The target is the Tle cognate immunity protein 4 C-terminal domain-containing protein from Pseudomonadota.

Target sequence: MLNDAFLCLLATLDFPDKYWALCDRFPLVPGSSFAASKKEILAAFEAAGTSIRYDSRDRSFEIESEKIGAIEWKALLVKQRGGLELMISGLGPEGYIGSNFAVLAYEGKRKEDPGFVRSPFSGPPPYPRPSASNPVQLAALVQEFVGLVREIKAALRKCAEAV

Starting minibinder sequence: SIEKVKEKAKKVAKKIAKEVGDKEEIQKLAYDGKLDKKAKKKAKKEYGGEASEDELEDVAFIALVLLLR

Modelled complex:
């Protein structure tokens, strides 16, 4: 869930700004007809050096699975209309931790800055998602996604070692 | 309006919670990346004939946040 300790950990990594910067580097391009295939996404993850599991029912790609402390962590990429949903998820004895990156960035910023009043309902997308217009952009996007996931997991390992 | 979107999101979240019935099952759906999709489908089912695509995205997003809080 949107648990306070995890949002604080993400704040130590400057995660909201890093995710929004990722979205700025991979904007939706009007008129693009590129729709990443399963094969192209698998190839991008393979090039990034991560293990991958594909769920055909939900069209989701599970990567970077790891038990850290008592929590089973994984990251997911889900194909959606108009873009890619990036997620990090943990399941432990106290339940679910995590969410999609857009929610984590928004809720993390609200926690970090109590005066943050950006409305999620007004103007151009308050919840940006990254997009790829070709296979080269897809590979670069996936590299950055894997990098962010590994940065988060490294911080999680440090917290687990300190206990 | 913002208030109307929040009201729709609350109803969507309540309907999902009632249909799933169990907080543990909601958490399993979230862990598997299925809760996001469920929120989007429910928002479209409940308000697809009334709300724009942009409004449906906002409703689904806020419903997801409510289910995760």
């Amino acid at each position: 869930m949107l648990n306070d300790a995890f949002l604080c950990l993400l704040a130590t990594l400057d995660f909201p700004d890093k995710y929004w910067a990722l979205c700025d580097r991979f904007p939706l391009v009007p008129g693009s007809s590129f729709a990443a295939s399963k094969k192209e996404i698998l190839a991008a993850f393979e090039a990034a050096g991560t293990s991958i599991r594909y769920d055909s029912r939900d069209r989701s790609f599970e990567i970077e699975s790891e038990k850290i402390g008592a929590i089973e962590w994984k990251a997911l990429l889900v194909k959606q209309r108009g873009g890619l949903e990036l997620m990090i998820s943990g399941l432990g004895p106290e339940g679910y931790i995590g969410s999609n990156f857009a929610v984590l960035a928004y809720e993390g910023k609200r926690k970090e800055d109590p005066g943050f009043v950006r409305s999620p309902f007004s103007g151009p997308p308050p919840y940006p998602r990254p997009s790829a217009s070709n296979p080269v952009q897809l590979a670069a996007l996936v590299q950055e996604f894997v990098g962010l996931v590994r940065e988060i997991k490294a911080a999680l390992r440090k917290c687990a070692e300190a206990v | 309006s913002i208030e109307k979107v929040k009201e729709k999101a609350k109803k969507v979240a309540k309907k999902i919670a009632k249909e799933v019935g169990d907080k543990e099952e909601i958490q399993k759906l979230a862990y598997d990346g299925k809760l996001d999709k469920k929120a989007k489908k429910k928002a479209k089912k409940e308000y697809g004939g009334e709300a724009s695509e942009d409004e449906l995205e906002d409703v689904a997003f806020i419903a997801l946040v409510l289910l995760l809080r």

All structures and outcomes here are computed predictions, not experimental measurements.

## Trial 1

How does D36→I/R69→Y compare with the starting binder, the initial reference?

Result: The pair ranks far worse. In the reference, binder D36 hydrogen-bonds to target N100, and binder R69 forms a salt bridge with target E107. The new side chains give up that chemistry, but the variant cannot be placed reliably, and neither substitution can be blamed alone.

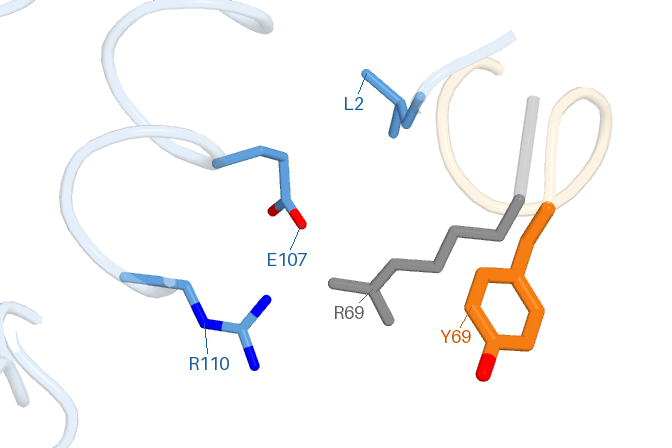
R69→Y overlaid on the reference pose, with the old side chain gray, the new one orange, and target L2, E107 and R110 blue. Dashes in these pictures mark polar contacts in a single prediction; the text follows the consensus of the predictions, so the two can differ.

## Trial 2

What does R69→W do at the binder's C-terminus?

Result: It is strongly disfavored by the calculation. No dependable binding mode emerges. Tryptophan cannot form arginine's salt bridge with target E107, and its large ring may fit this site poorly.

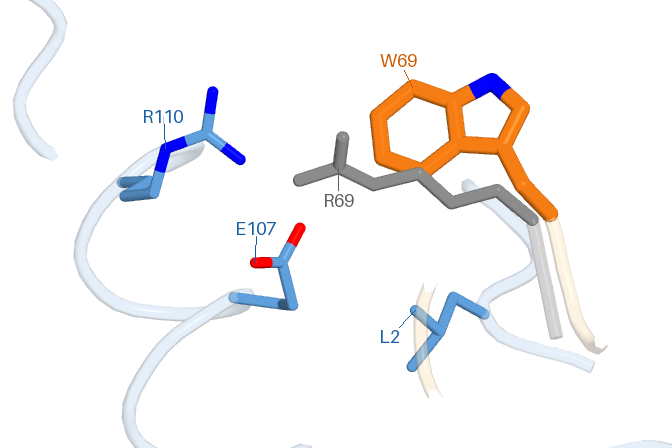
R69→W overlaid on the reference pose near target L2, E107 and R110.

## Trial 3

How does F61→V in binder helix 4 fare?

Result: It ranks about the same and is not kept. Phenylalanine rests against target A102, V103 and Y127, whereas valine reaches only Y127. Elsewhere, the binder loses its salt bridge to target E107 but gains packing on target P120 and L2, which may compensate.

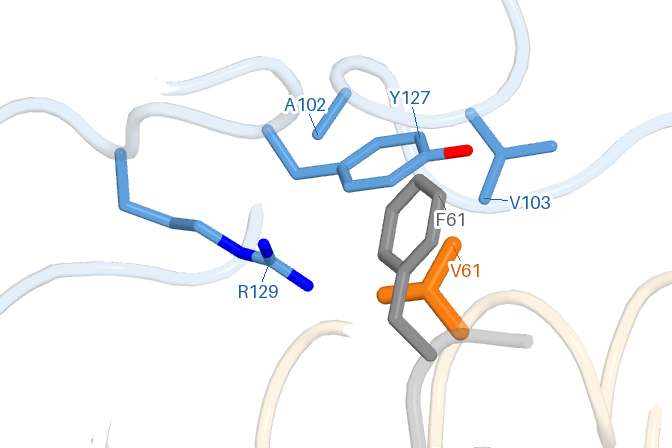
F61→V beside target A102, V103, Y127 and R129.

## Trial 4

What follows from the charge reversal R69→D?

Result: The substitution is computed to be unfavorable. The salt bridge with target E107 becomes a close approach of negative charges, which probably repel. The binder also loses its salt bridge to target D58 and its hydrogen bond to target N100.

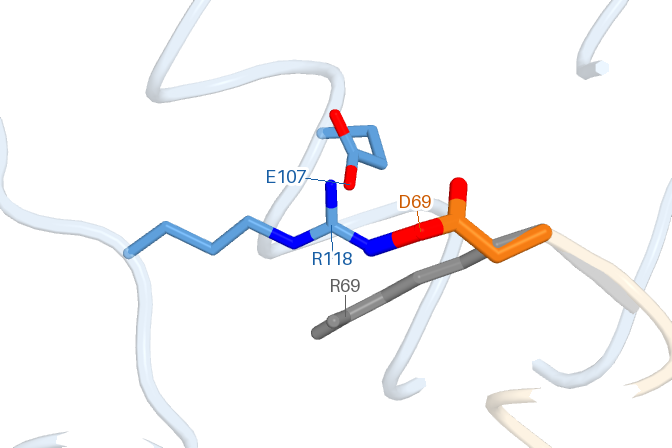
R69→D near target E107 and R118, with the old binder overlaid on the new pose.

## Trial 5

What is the effect of Q27→K/Y31→K in helix 2?

Result: This variant ranks far worse, with no reliable placement. In the reference, binder Q27 lies against target M1 and Y96. Binder Y31 packs against target K74, S89, G90, L91 and Y96 and hydrogen-bonds to the target's E72 backbone. Lysines probably suit this surface poorly, though their effects are not separated here.

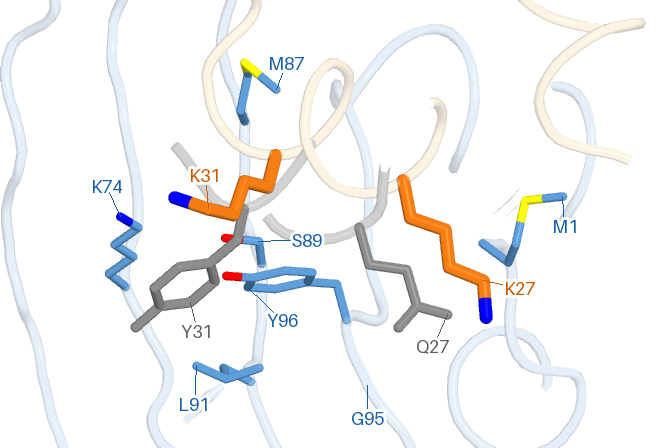
Q27→K/Y31→K among target M1, K74, S89, L91 and Y96.

## Trial 6

Where does D36→K in helix 3 rank?

Result: It ranks worse. Binder D36 sits near the like-charged target E85, so lysine might seem a natural partner. However, the aspartate also touches target M87 and hydrogen-bonds to N100, and a longer, positive side chain may not fit there. The variant's placement is too uncertain to confirm this.

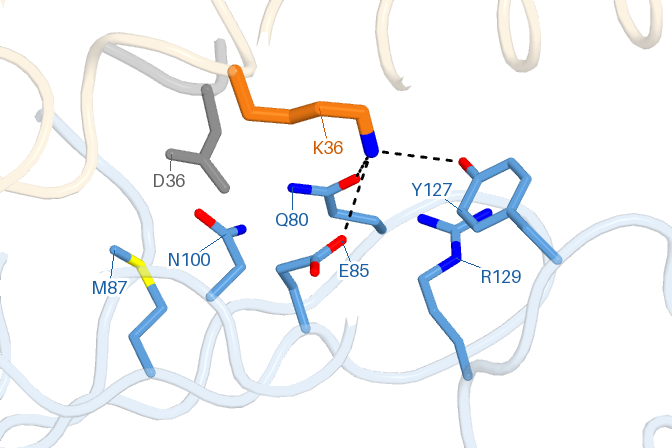
D36→K near target Q80, E85, M87 and N100.

## Trial 7

What does Y31→K do alone?

Result: The calculation disfavors it. Lysine still touches target Y96 but loses tyrosine's other packing and its hydrogen bonds. It also brings positive charge near target K74, so repulsion probably adds to the cost of losing the ring.

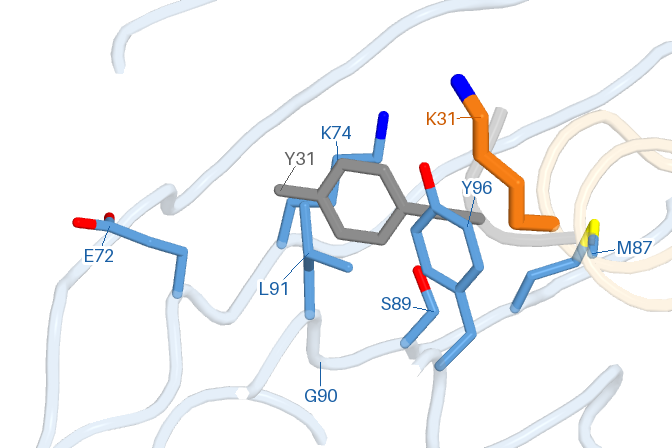
Y31→K beside target E72, K74, S89, L91 and Y96.

## Trial 8

How does I2→Q/R69→I, at opposite ends of the binder, fare?

Result: The pair ranks better and becomes the reference. Binder I2 has no steady target contact, whereas Q2 hydrogen-bonds to the backbone of target F121. Binder I69 trades the salt bridge for packing against target V103 and E107, and removes a positive charge near target R110. A compact nonpolar side chain may suit this spot better than an aromatic or acidic one. However, the binder also shifts, and neither substitution can take sole credit.

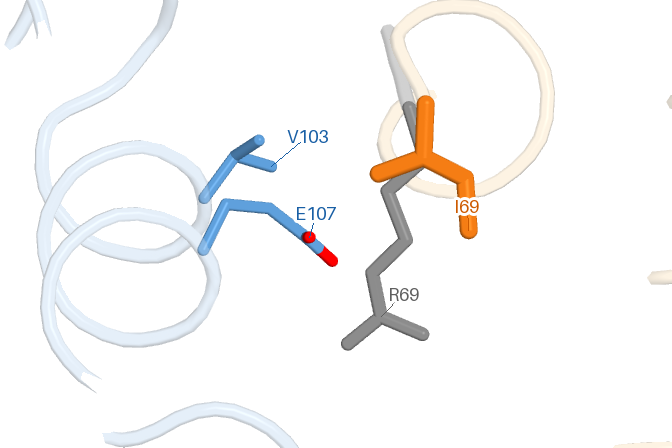
R69→I near target V103 and E107, with the old binder overlaid on the new pose.

## Trial 9

What happens with K28→L in helix 2?

Result: It is computed to be highly unfavorable. Lysine lies along target Y96, while leucine contacts target L91 instead. Binder E24 also leaves Y96, and binder D58 loses a salt bridge with target R129. The new nonpolar contact apparently cannot repay these losses.

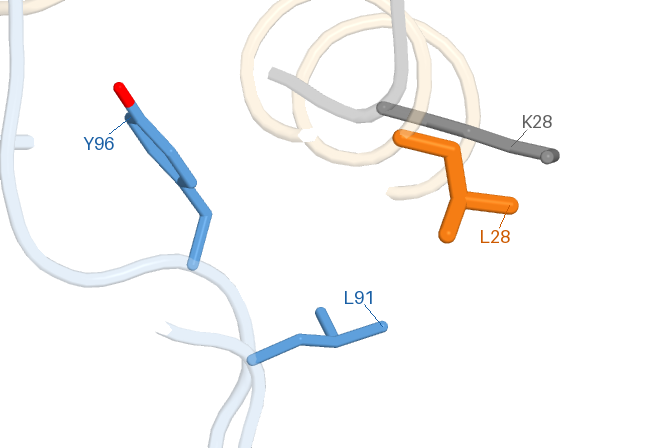
K28→L beside target L91 and Y96.

## Trial 10

How does Y31→W/L68→R compare with the reference?

Result: It ranks far worse, and no trustworthy complex is predicted. Tryptophan may be too large for tyrosine's site by target K74 and L91. Arginine adds charge where binder L68 only grazes target L2, S99 and N100. Either substitution, or both, could be responsible.

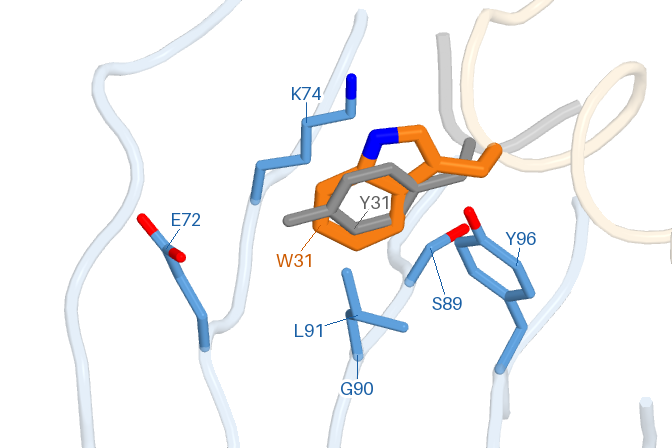
Y31→W among target E72, K74, S89, L91 and Y96.

## Trial 11

What is the effect of K40→E/E53→P in helices 3 and 4?

Result: The pair is favored by the calculation and carried forward. Binder K40 only brushes target K79 and Q80, whereas E40 forms a salt bridge with target R59. Binder P53 preserves the packing against target R81, and binder E57 gains a salt bridge with target R129. Better charge matching with this basic surface plausibly helps, although neither substitution is tested alone.

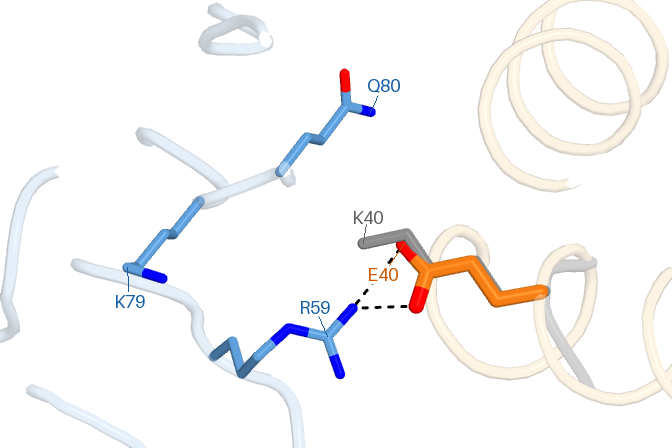
K40→E near target R59, K79 and Q80.

## Trial 12

Where does P53→R/L68→H in helix 4 rank?

Result: It ranks far worse. Arginine replaces proline's packing on target R81 with a likely repulsion. Histidine hydrogen-bonds to target S99, which leucine only skims, but the binder shifts and loses contacts with target F121, Y96 and M1. The cost cannot be assigned to either substitution.

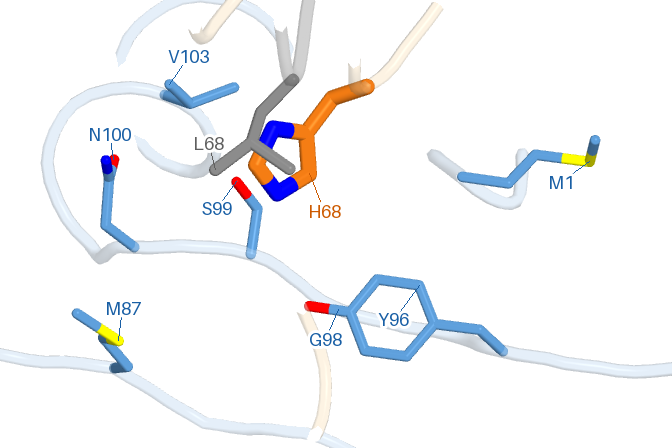
L68→H near target M1, Y96, S99, N100 and V103.

## Trial 13

What does E57→T in helix 4 do?

Result: The calculation strongly disfavors it. Glutamate packs against target Q80 and R81, hydrogen-bonds to the backbone of R81 and G82, and forms a salt bridge with R129. Threonine keeps only the R81 packing, presumably lacking the reach and charge for the rest.

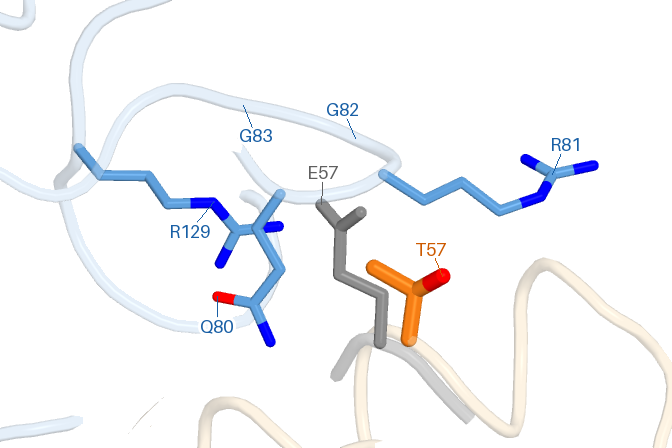
E57→T beside target Q80, R81, G82, G83 and R129.

## Trial 14

How does I62→M in helix 4 fare?

Result: It is computed to be favorable and joins the reference. Isoleucine rests against target F121, whereas methionine makes only glancing contact with target Y127. These contacts do not explain the gain.

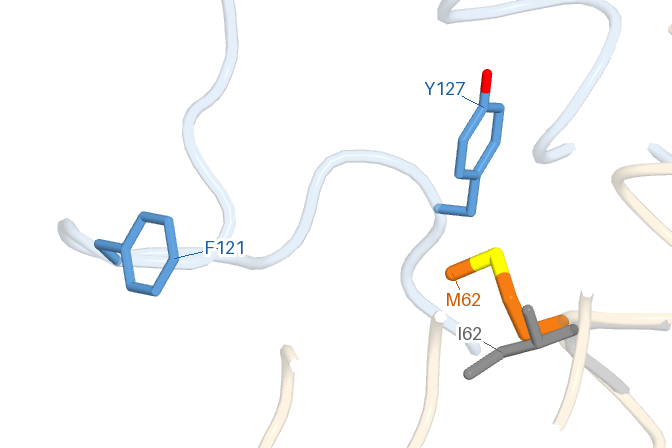
I62→M near target F121 and Y127.

## Trial 15

What does Y31→K do in the current reference?

Result: Here it ranks far worse, and the binder has no dependable placement. The reference tyrosine still hydrogen-bonds to the target's E72 backbone and packs broadly around K74, L91 and Y96. The substitutions kept so far apparently cannot make up for its removal.

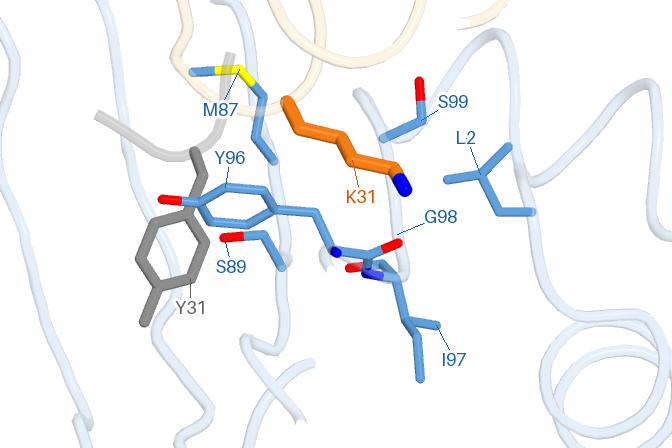
Y31→K near target L2, M87, S89 and Y96.

## Trial 16

What follows from Q2→W/D54→Y in helices 1 and 4?

Result: The pair is computed to be highly unfavorable. At binder position 2, packing moves from target P120 to F121. Binder D54 forms a salt bridge with target R81, while Y54 finds no lasting partner. The binder shifts, and its P53 and E57 also lose contacts with R81. Disruption around that arginine may explain the result, though the tryptophan could contribute.

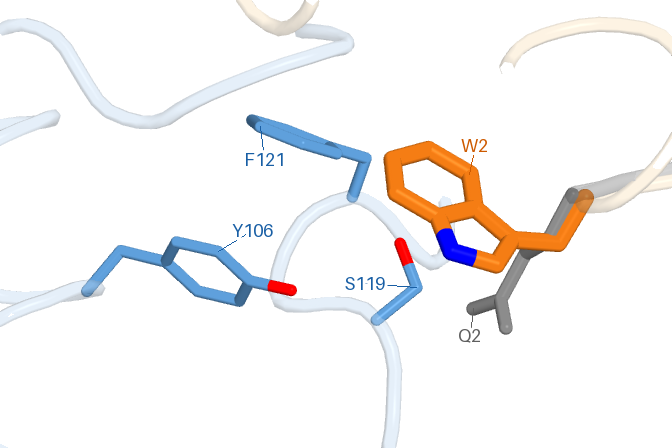
Q2→W near target Y106, S119 and F121, with the old binder overlaid on the new pose.

## Trial 17

How does K28→W in helix 2 compare?

Result: It ranks far worse. Like leucine, tryptophan contacts target L91 rather than Y96. Again binder E24 leaves Y96, and binder D58 loses its salt bridge with target R129. The repeated pattern suggests that lysine supports an arrangement that these hydrophobic residues disturb.

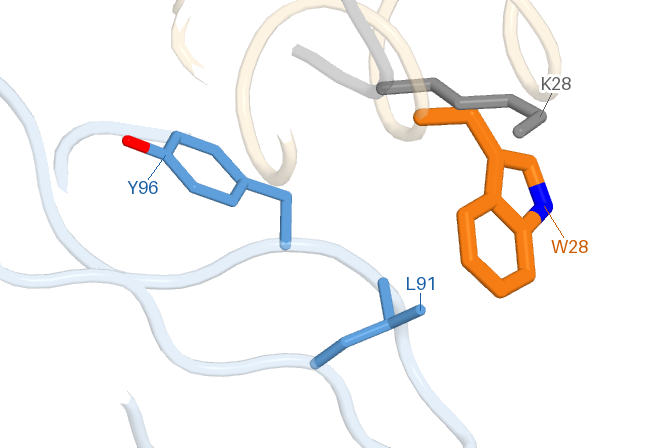
K28→W beside target L91 and Y96.

## What the predictions favor

The best design comes from trial 14, carries I2→Q/K40→E/E53→P/I62→M/R69→I, and ranks far better than the start.

Final sequence: SQEKVKEKAKKVAKKIAKEVGDKEEIQKLAYDGKLDKKAEKKAKKEYGGEASPDELEDVAFMALVLLLI

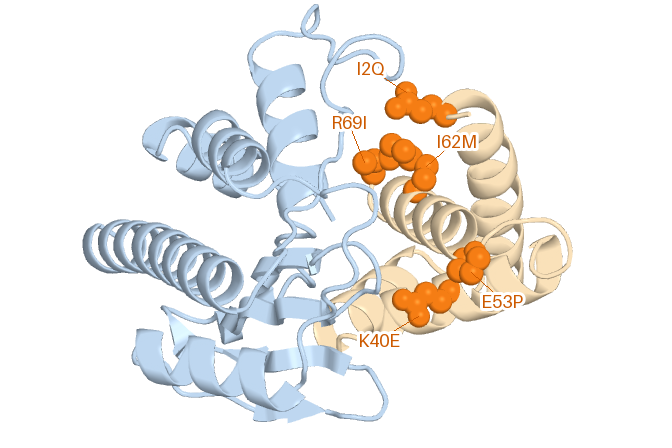
The final complex, with the target pale blue, the binder pale orange, and side chains that differ from the start as orange spheres.

Single substitutions give the clearest guidance. The predictions favor tyrosine at binder position 31 for broad packing and hydrogen bonding, lysine at 28 against target Y96, and glutamate at 57 to reach the target's R81 loop and R129. They also prefer aspartate to lysine at binder position 36 and, for unclear reasons, methionine to isoleucine at 62. Position 61 tolerates valine.

Paired substitutions give less certain support for acidic binder residues at 40 and 54, facing target R59 and R81, and for glutamine at 2, proline at 53 and compact, nonpolar isoleucine at 69.

For predicted binding, avoid lysine at binder position 31, large hydrophobic residues at 28, a short neutral side chain at 57, and aromatic or acidic residues at 69. Positive charge facing target R81 is probably also best avoided.